Interviewer: The target is the outer membrane protein TolC from Leptospira ryugenii, possibly just one domain of it: MKIDEALQIMQSSLDSLKESEVIKVSIKVTPELVLLGKGSPFDSLGFVTLMTEMEDRMSRLTGQDIFFNIMEVSNFNIDNPFLSAQAFGEYMISLV

The starting binder is a nanobody: EVQLVESGGGLVQAGESLRLSCAASGSASGIRFSGWYRQPPGKQREGVAAIYGVVFTLYAESVKGRFAISKANAKNTVYLQMNSLRPEDTAVYYCKVGAGRGRYWGQGTQVTVSS

The two are predicted to dock like this:
Amino acid sequence: MKIDEALQIMQSSLDSLKESEVIKVSIKVTPELVLLGKGSPFDSLGFVTLMTEMEDRMSRLTGQDIFFNIMEVSNFNIDNPFLSAQAFGEYMISLV
Amino acid sequence: EVQLVESGGGLVQAGESLRLSCAASGSASGIRFSGWYRQPPGKQREGVAAIYGVVFTLYAESVKGRFAISKANAKNTVYLQMNSLRPEDTAVYYCKVGAGRGRYWGQGTQVTVSS
């Protein structure tokens, strides 16, 4: 899996969440997009739902049972939580 | 293999409380994620509350201050305390557990809040 493929999984998942009205705005995935933390365009409902949606898509695409644990993302700091799309995409690549 | 048993759902009036429980049986030690999701009638499943590890919690904005996720590690059980319930909280509630490399879902418990 390459970073562009990981970002596309994120894009498809966010589009689905917009279509189902879990999030209220269309969001374009860039490497700098903030998924969690200051500057994020969606709340924790959107984030938690996004994680499950991406797990489902990634599991179908890879044939593996994928589970995301954000505590395992490189440099994740519980005292100042922050996840960019780039950092999470790199984490997704590390699972496969 | 982990199996999840959910309980505590039901029919209540607006303003009342419920406590959902999700007990993990078949004991895979090392639960690293627990969460609650709900599927309202005619809608997609959405995240409600999550706890990563022991201390990092997230809540949907619509439930902050009303719902609380907790867990009792000695019992392998996750709880969702739901206070000040509203008709819009009506949904099937599912627990989810991440353990080892797998993710596990409960069968769902109906929560119905009448006005």

Where do they meet?

Designer: All structures and binding effects here are model predictions, untested by experiment. Numbering runs sequentially along each chain, without an antibody scheme. The binder's framework covers target helix residues L45, V48, T49 and T52, while CDR2 reaches a hydrophobic patch around I70. CDR1 and CDR3 meet target F67, and CDR3 also faces the acidic E55, D56 and D65. Each round is compared with the parent, the best design so far.

Interviewer: What does the binder swap R103M do?

Designer: It is predicted to be deleterious. This CDR3 arginine lies against target E55 and F67 and forms salt bridges with D56 and D65. The variant cannot be placed reliably, but methionine is uncharged, so lost ion pairs are a likely cause.

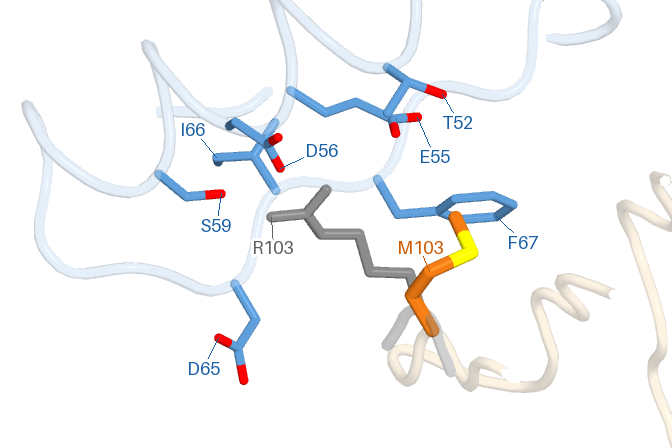
R103M near target E55, D56, D65 and F67, with the old side chain gray, the new one orange and target residues blue. Throughout, dashed lines are the polar contacts of just the one model drawn; the text follows the consensus of the predictions, so the two can differ.

Interviewer: And an aromatic ring there, R103F?

Designer: That is expected to reduce affinity sharply, and the binding geometry is uncertain. Phenylalanine also removes the charge, and its rigid ring may fit less easily than flexible methionine.

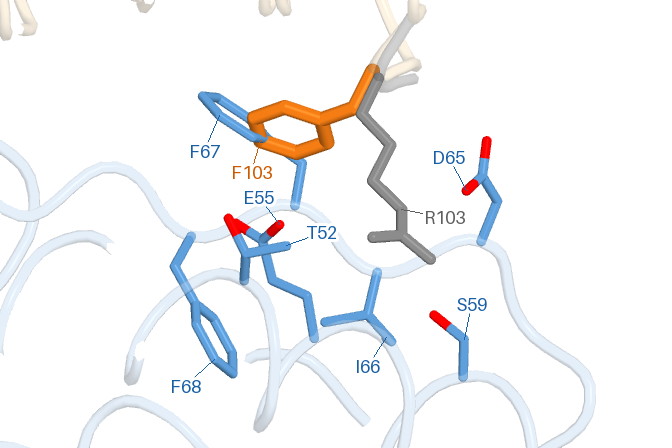
R103F overlaid on the parent's pose, near target E55, D65 and F67.

Interviewer: What about R101L, also in CDR3?

Designer: It comes out far behind in the prediction. R101 only grazes target D65, and the leucine variant has no dependable placement. So faint a contact doesn't explain so large a loss.

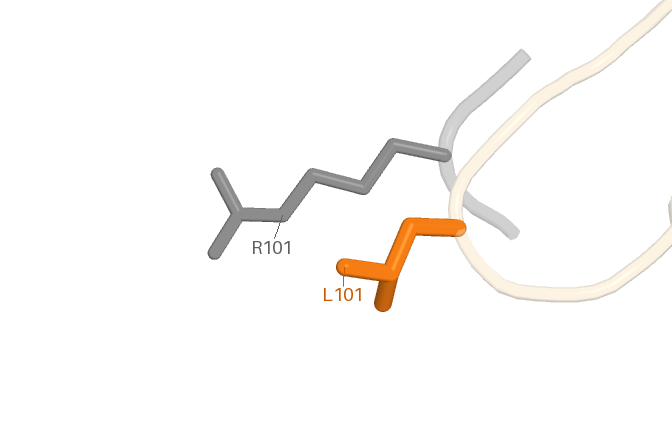
R101L, with no target residue close enough to draw.

Interviewer: How does R32Y+R103S fare?

Designer: The pair is predicted to bind more weakly. In CDR1, R32's salt bridge to target E72 gives way to a tyrosine brushing N69. Serine at 103 loses the bridges to target D56 and D65 and hardly reaches F67. Either swap could be responsible.

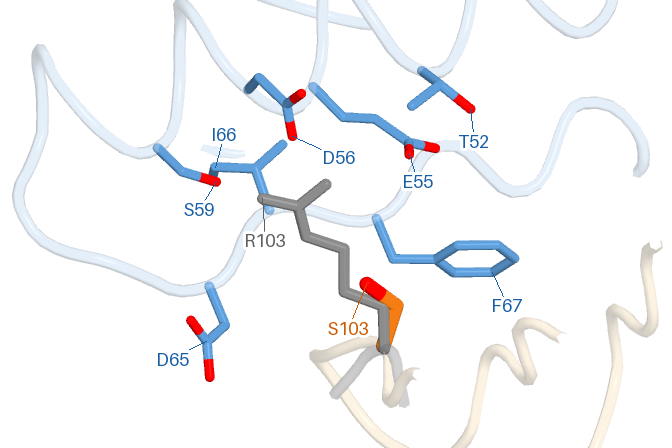
R103S beside target E55, D56, D65 and F67.

Interviewer: What happens with Y52K in CDR2?

Designer: It is predicted to be very damaging. The tyrosine rests against target N69, I70 and M71. Where lysine would sit is unclear, but a thin, charged chain is probably a poor substitute for a broad ring on this largely nonpolar surface.

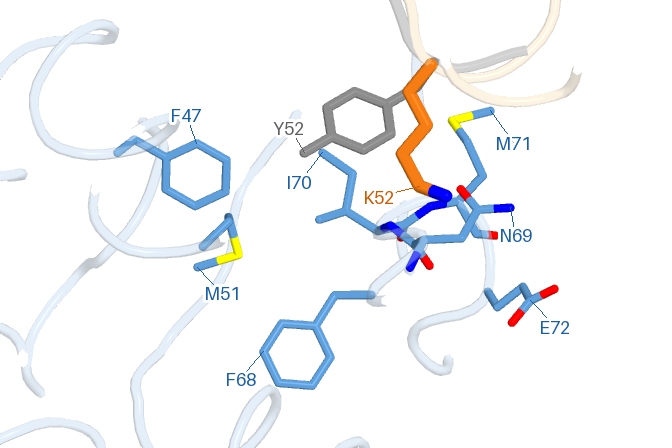
Y52K overlaid on the parent's pose, near target N69, I70 and M71.

Interviewer: And G98P?

Designer: Much weaker binding is predicted, with no clear arrangement for the complex. This CDR3 glycine makes only glancing contact with target F67. Proline restricts the backbone, so it may distort the loop.

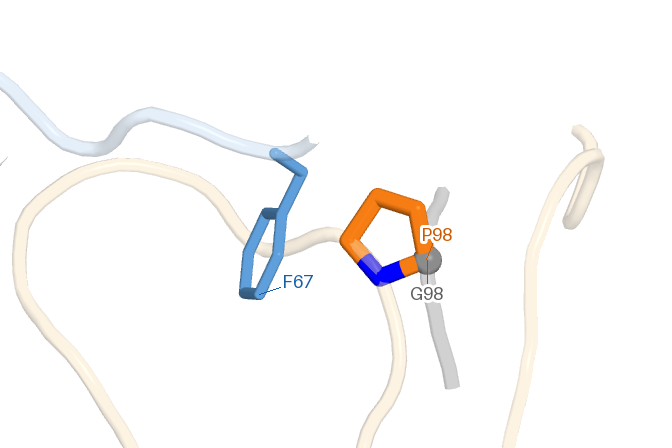
G98P beside target F67.

Interviewer: What does R101H+R103S give?

Designer: A strongly deleterious prediction. The parent's arginines both reach target D65, R101 faintly and R103 through a salt bridge, and R103 also pairs with D56. New contacts are unresolved. Taking positive charge away from this acidic patch plausibly hurts, though neither swap is isolated.

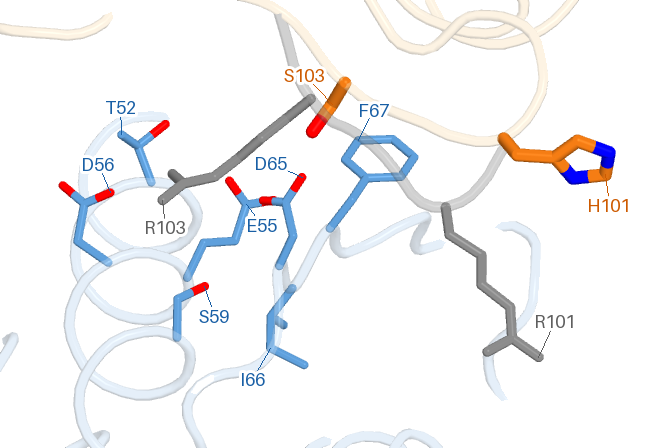
R101H+R103S overlaid on the parent's pose, near target D56, D65 and F67.

Interviewer: How about Y59R?

Designer: It is expected to reduce affinity greatly. This CDR2 tyrosine only skims target S44 and L45, and the variant's position is uncertain, so the contacts leave the result unexplained.

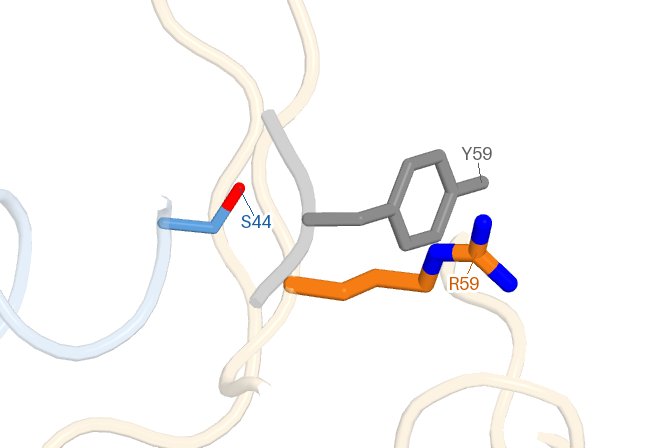
Y59R beside target S44.

Interviewer: And the combination F56H+Y59R?

Designer: It falls far behind in the prediction, without a trustworthy pose. F56 in CDR2 nestles among target L36, I70, F76, I78 and P81, where polar histidine should be less at home. But Y59R alone is already very damaging, so histidine's share is unknown.

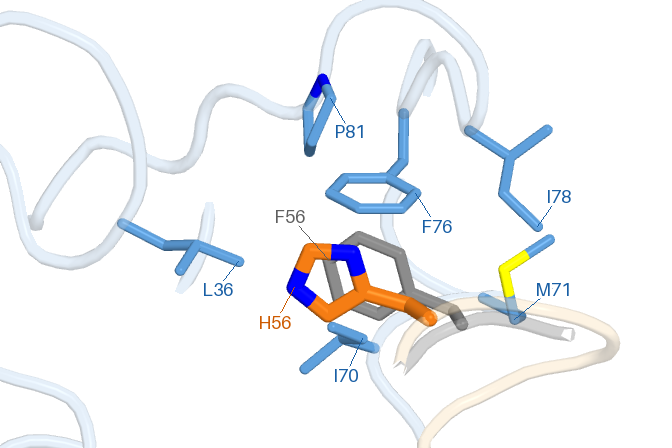
F56H among target L36, I70, F76, I78 and P81.

Interviewer: What about R32Y+F56I?

Designer: This pair is predicted to bind far more weakly. It removes the arginine that pairs with target E72 and the ring in that hydrophobic patch. Isoleucine is nonpolar too, but smaller and branched, so it may fill the space poorly. With both changed and no reliable geometry, that remains a guess.

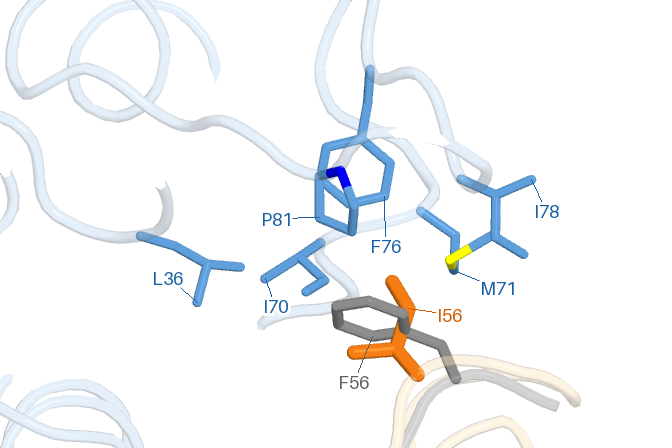
F56I among target L36, I70, F76, I78 and P81.

Interviewer: How does G53S+R103S turn out?

Designer: It is predicted to be damaging. G53 in CDR2 has no persistent target contact, and the variant's interface is unresolved. Losing R103's salt bridges would fit the earlier rounds, though G53S may contribute.

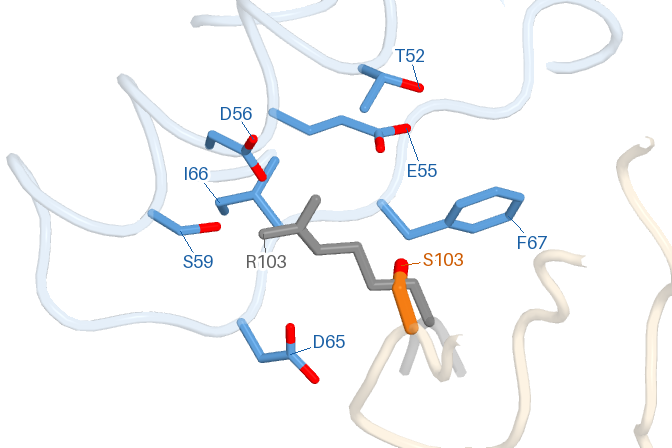
R103S overlaid on the parent's pose, near target D56, D65 and F67.

Interviewer: And F33D in CDR1?

Designer: Affinity is expected to drop steeply. F33 leans on target F67, ring against ring. The aspartate can't be located with confidence, but it presumably gives up that nonpolar contact while bringing negative charge toward an already acidic site.

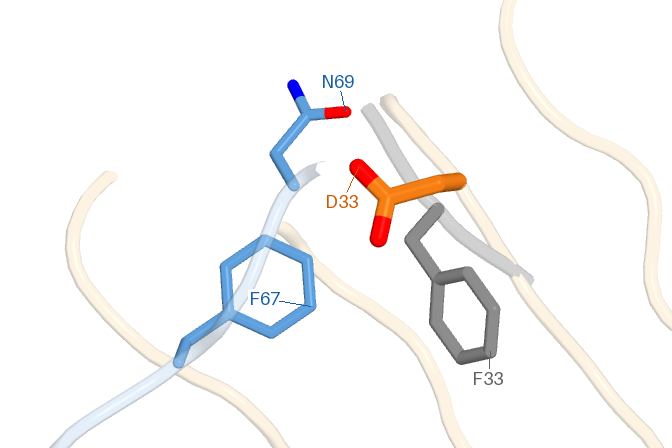
F33D overlaid on the parent's pose, near target F67 and N69.

Interviewer: What does K96Q do?

Designer: It is predicted to be highly deleterious. This CDR3 lysine hydrogen-bonds to target T52 and forms a salt bridge with E55. Glutamine can hydrogen-bond but has no charge, which suggests the ion pair matters, although the variant's own contacts are uncertain.

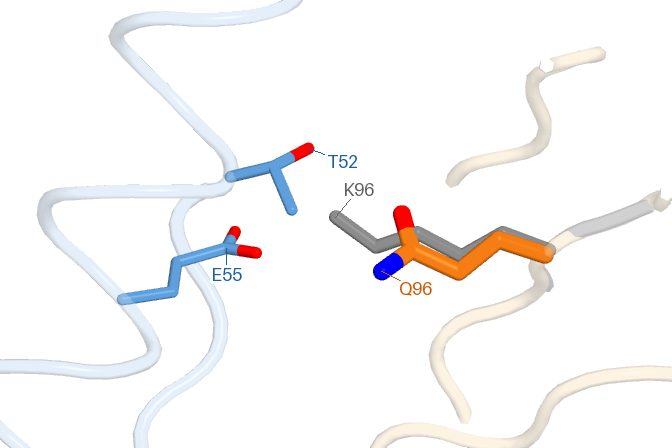
K96Q beside target T52 and E55.

Interviewer: What about A28T in CDR1?

Designer: It is predicted to bind much more tightly, and becomes the parent. Neither alanine nor threonine holds a steady contact with the target. Elsewhere, binder R103 gains contact with target I66. The branched threonine might influence how the loops settle, but the contacts don't account for a gain this large.

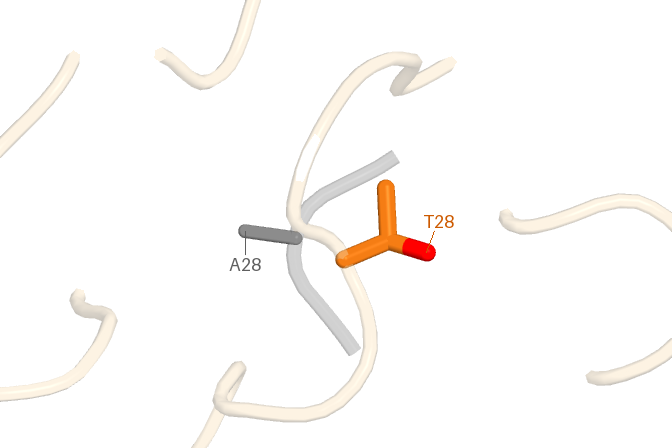
A28T, with no target residue near enough to show.

Interviewer: How does R32T fare on that parent?

Designer: It comes out ahead in the prediction and is carried forward. In this parent, R32 no longer bridges to target E72 and merely brushes F67 and N69, as threonine also does. There is thus no salt bridge to lose, though the unchanged contacts don't reveal why it helps.

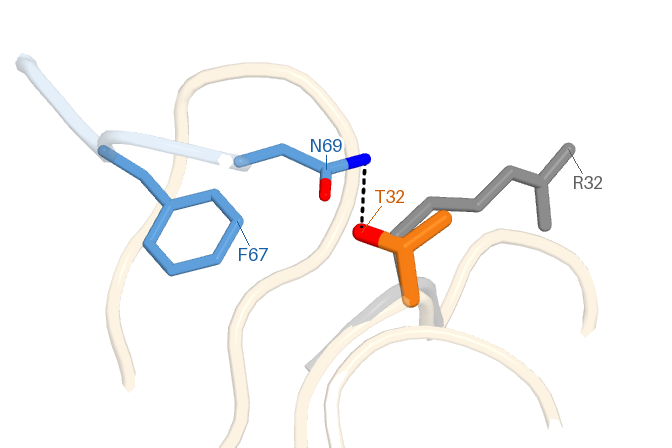
R32T beside target F67 and N69.

Interviewer: And V54G+G102R?

Designer: Together they are expected to enhance affinity, and both join the parent. Position 54 in CDR2 has no lasting target contact before or after. In CDR3, a glycine grazing target F67 becomes an arginine that lies against D65 and forms a salt bridge with it. Binder Y52 also gains contact with target N69, and K96 with target F67, while R101 trades a hydrogen bond to target Q64 for a backbone-to-backbone one with I66. The new ion pair is a plausible cause, but neither swap can be credited alone.

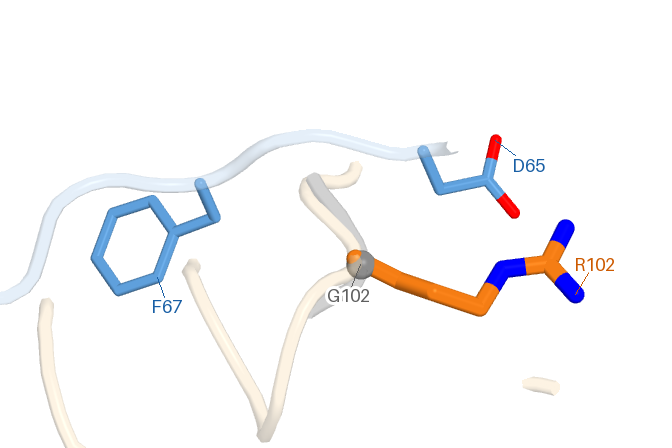
G102R beside target D65 and F67.

Interviewer: What does R101L do in this background?

Designer: It is predicted to be roughly neutral, so the parent keeps arginine. Leucine preserves the backbone hydrogen bonds with target I66 and F67 and the contact with L95, losing only a hydrogen bond to L95's backbone. The same swap is very damaging in the starting design's prediction. Here the position may depend more on its backbone, which leucine supplies equally well.

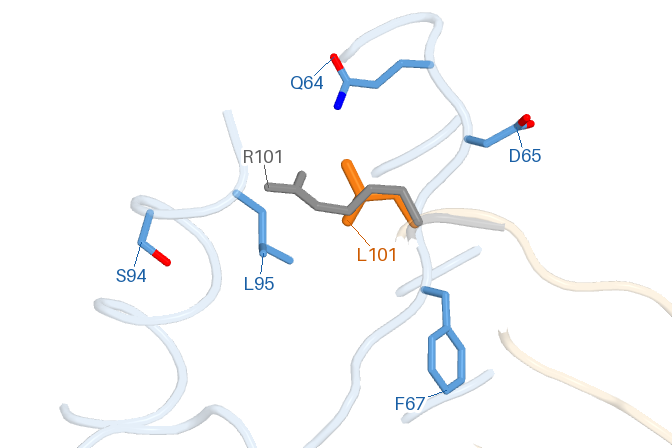
R101L near target Q64, D65, F67, S94 and L95.

Interviewer: Which design is best overall?

Designer: The one carrying A28T+R32T+V54G+G102R, which is predicted to bind far more tightly than the start and has a confidently modelled interface: EVQLVESGGGLVQAGESLRLSCAASGSTSGITFSGWYRQPPGKQREGVAAIYGGVFTLYAESVKGRFAISKANAKNTVYLQMNSLRPEDTAVYYCKVGAGRRRYWGQGTQVTVSS

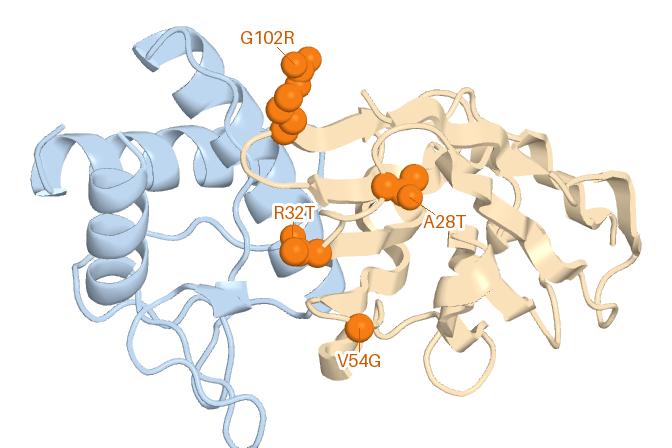
The final complex, with the target pale blue, the binder pale orange and side chains that differ from the start as orange spheres.

Interviewer: So what does this target want from a binder?

Designer: The predictions favor a positively charged CDR3 facing the acidic patch. In the best design, binder K96 pairs with target E55, R102 with D65, and R103 with E55 and D56. Binder position 101 bonds through its backbone to target I66 and F67, and tolerates leucine in that setting.

They also favor binder aromatics on the nonpolar surfaces: F33 against target F67, Y52 against I70 and M71, and probably F56 in the patch around F76, though it is never changed alone. Binder Y37, L58 and W105 cover the target helix around V48 and T52, but no swap probes them. At the margins, threonine is favored at binder positions 28 and 32.

The predictions argue against neutralizing binder K96 or R103, putting charges in place of F33 or Y52, and introducing proline at 98 or arginine at 59. A light contact with the target does not mean a position is free to change.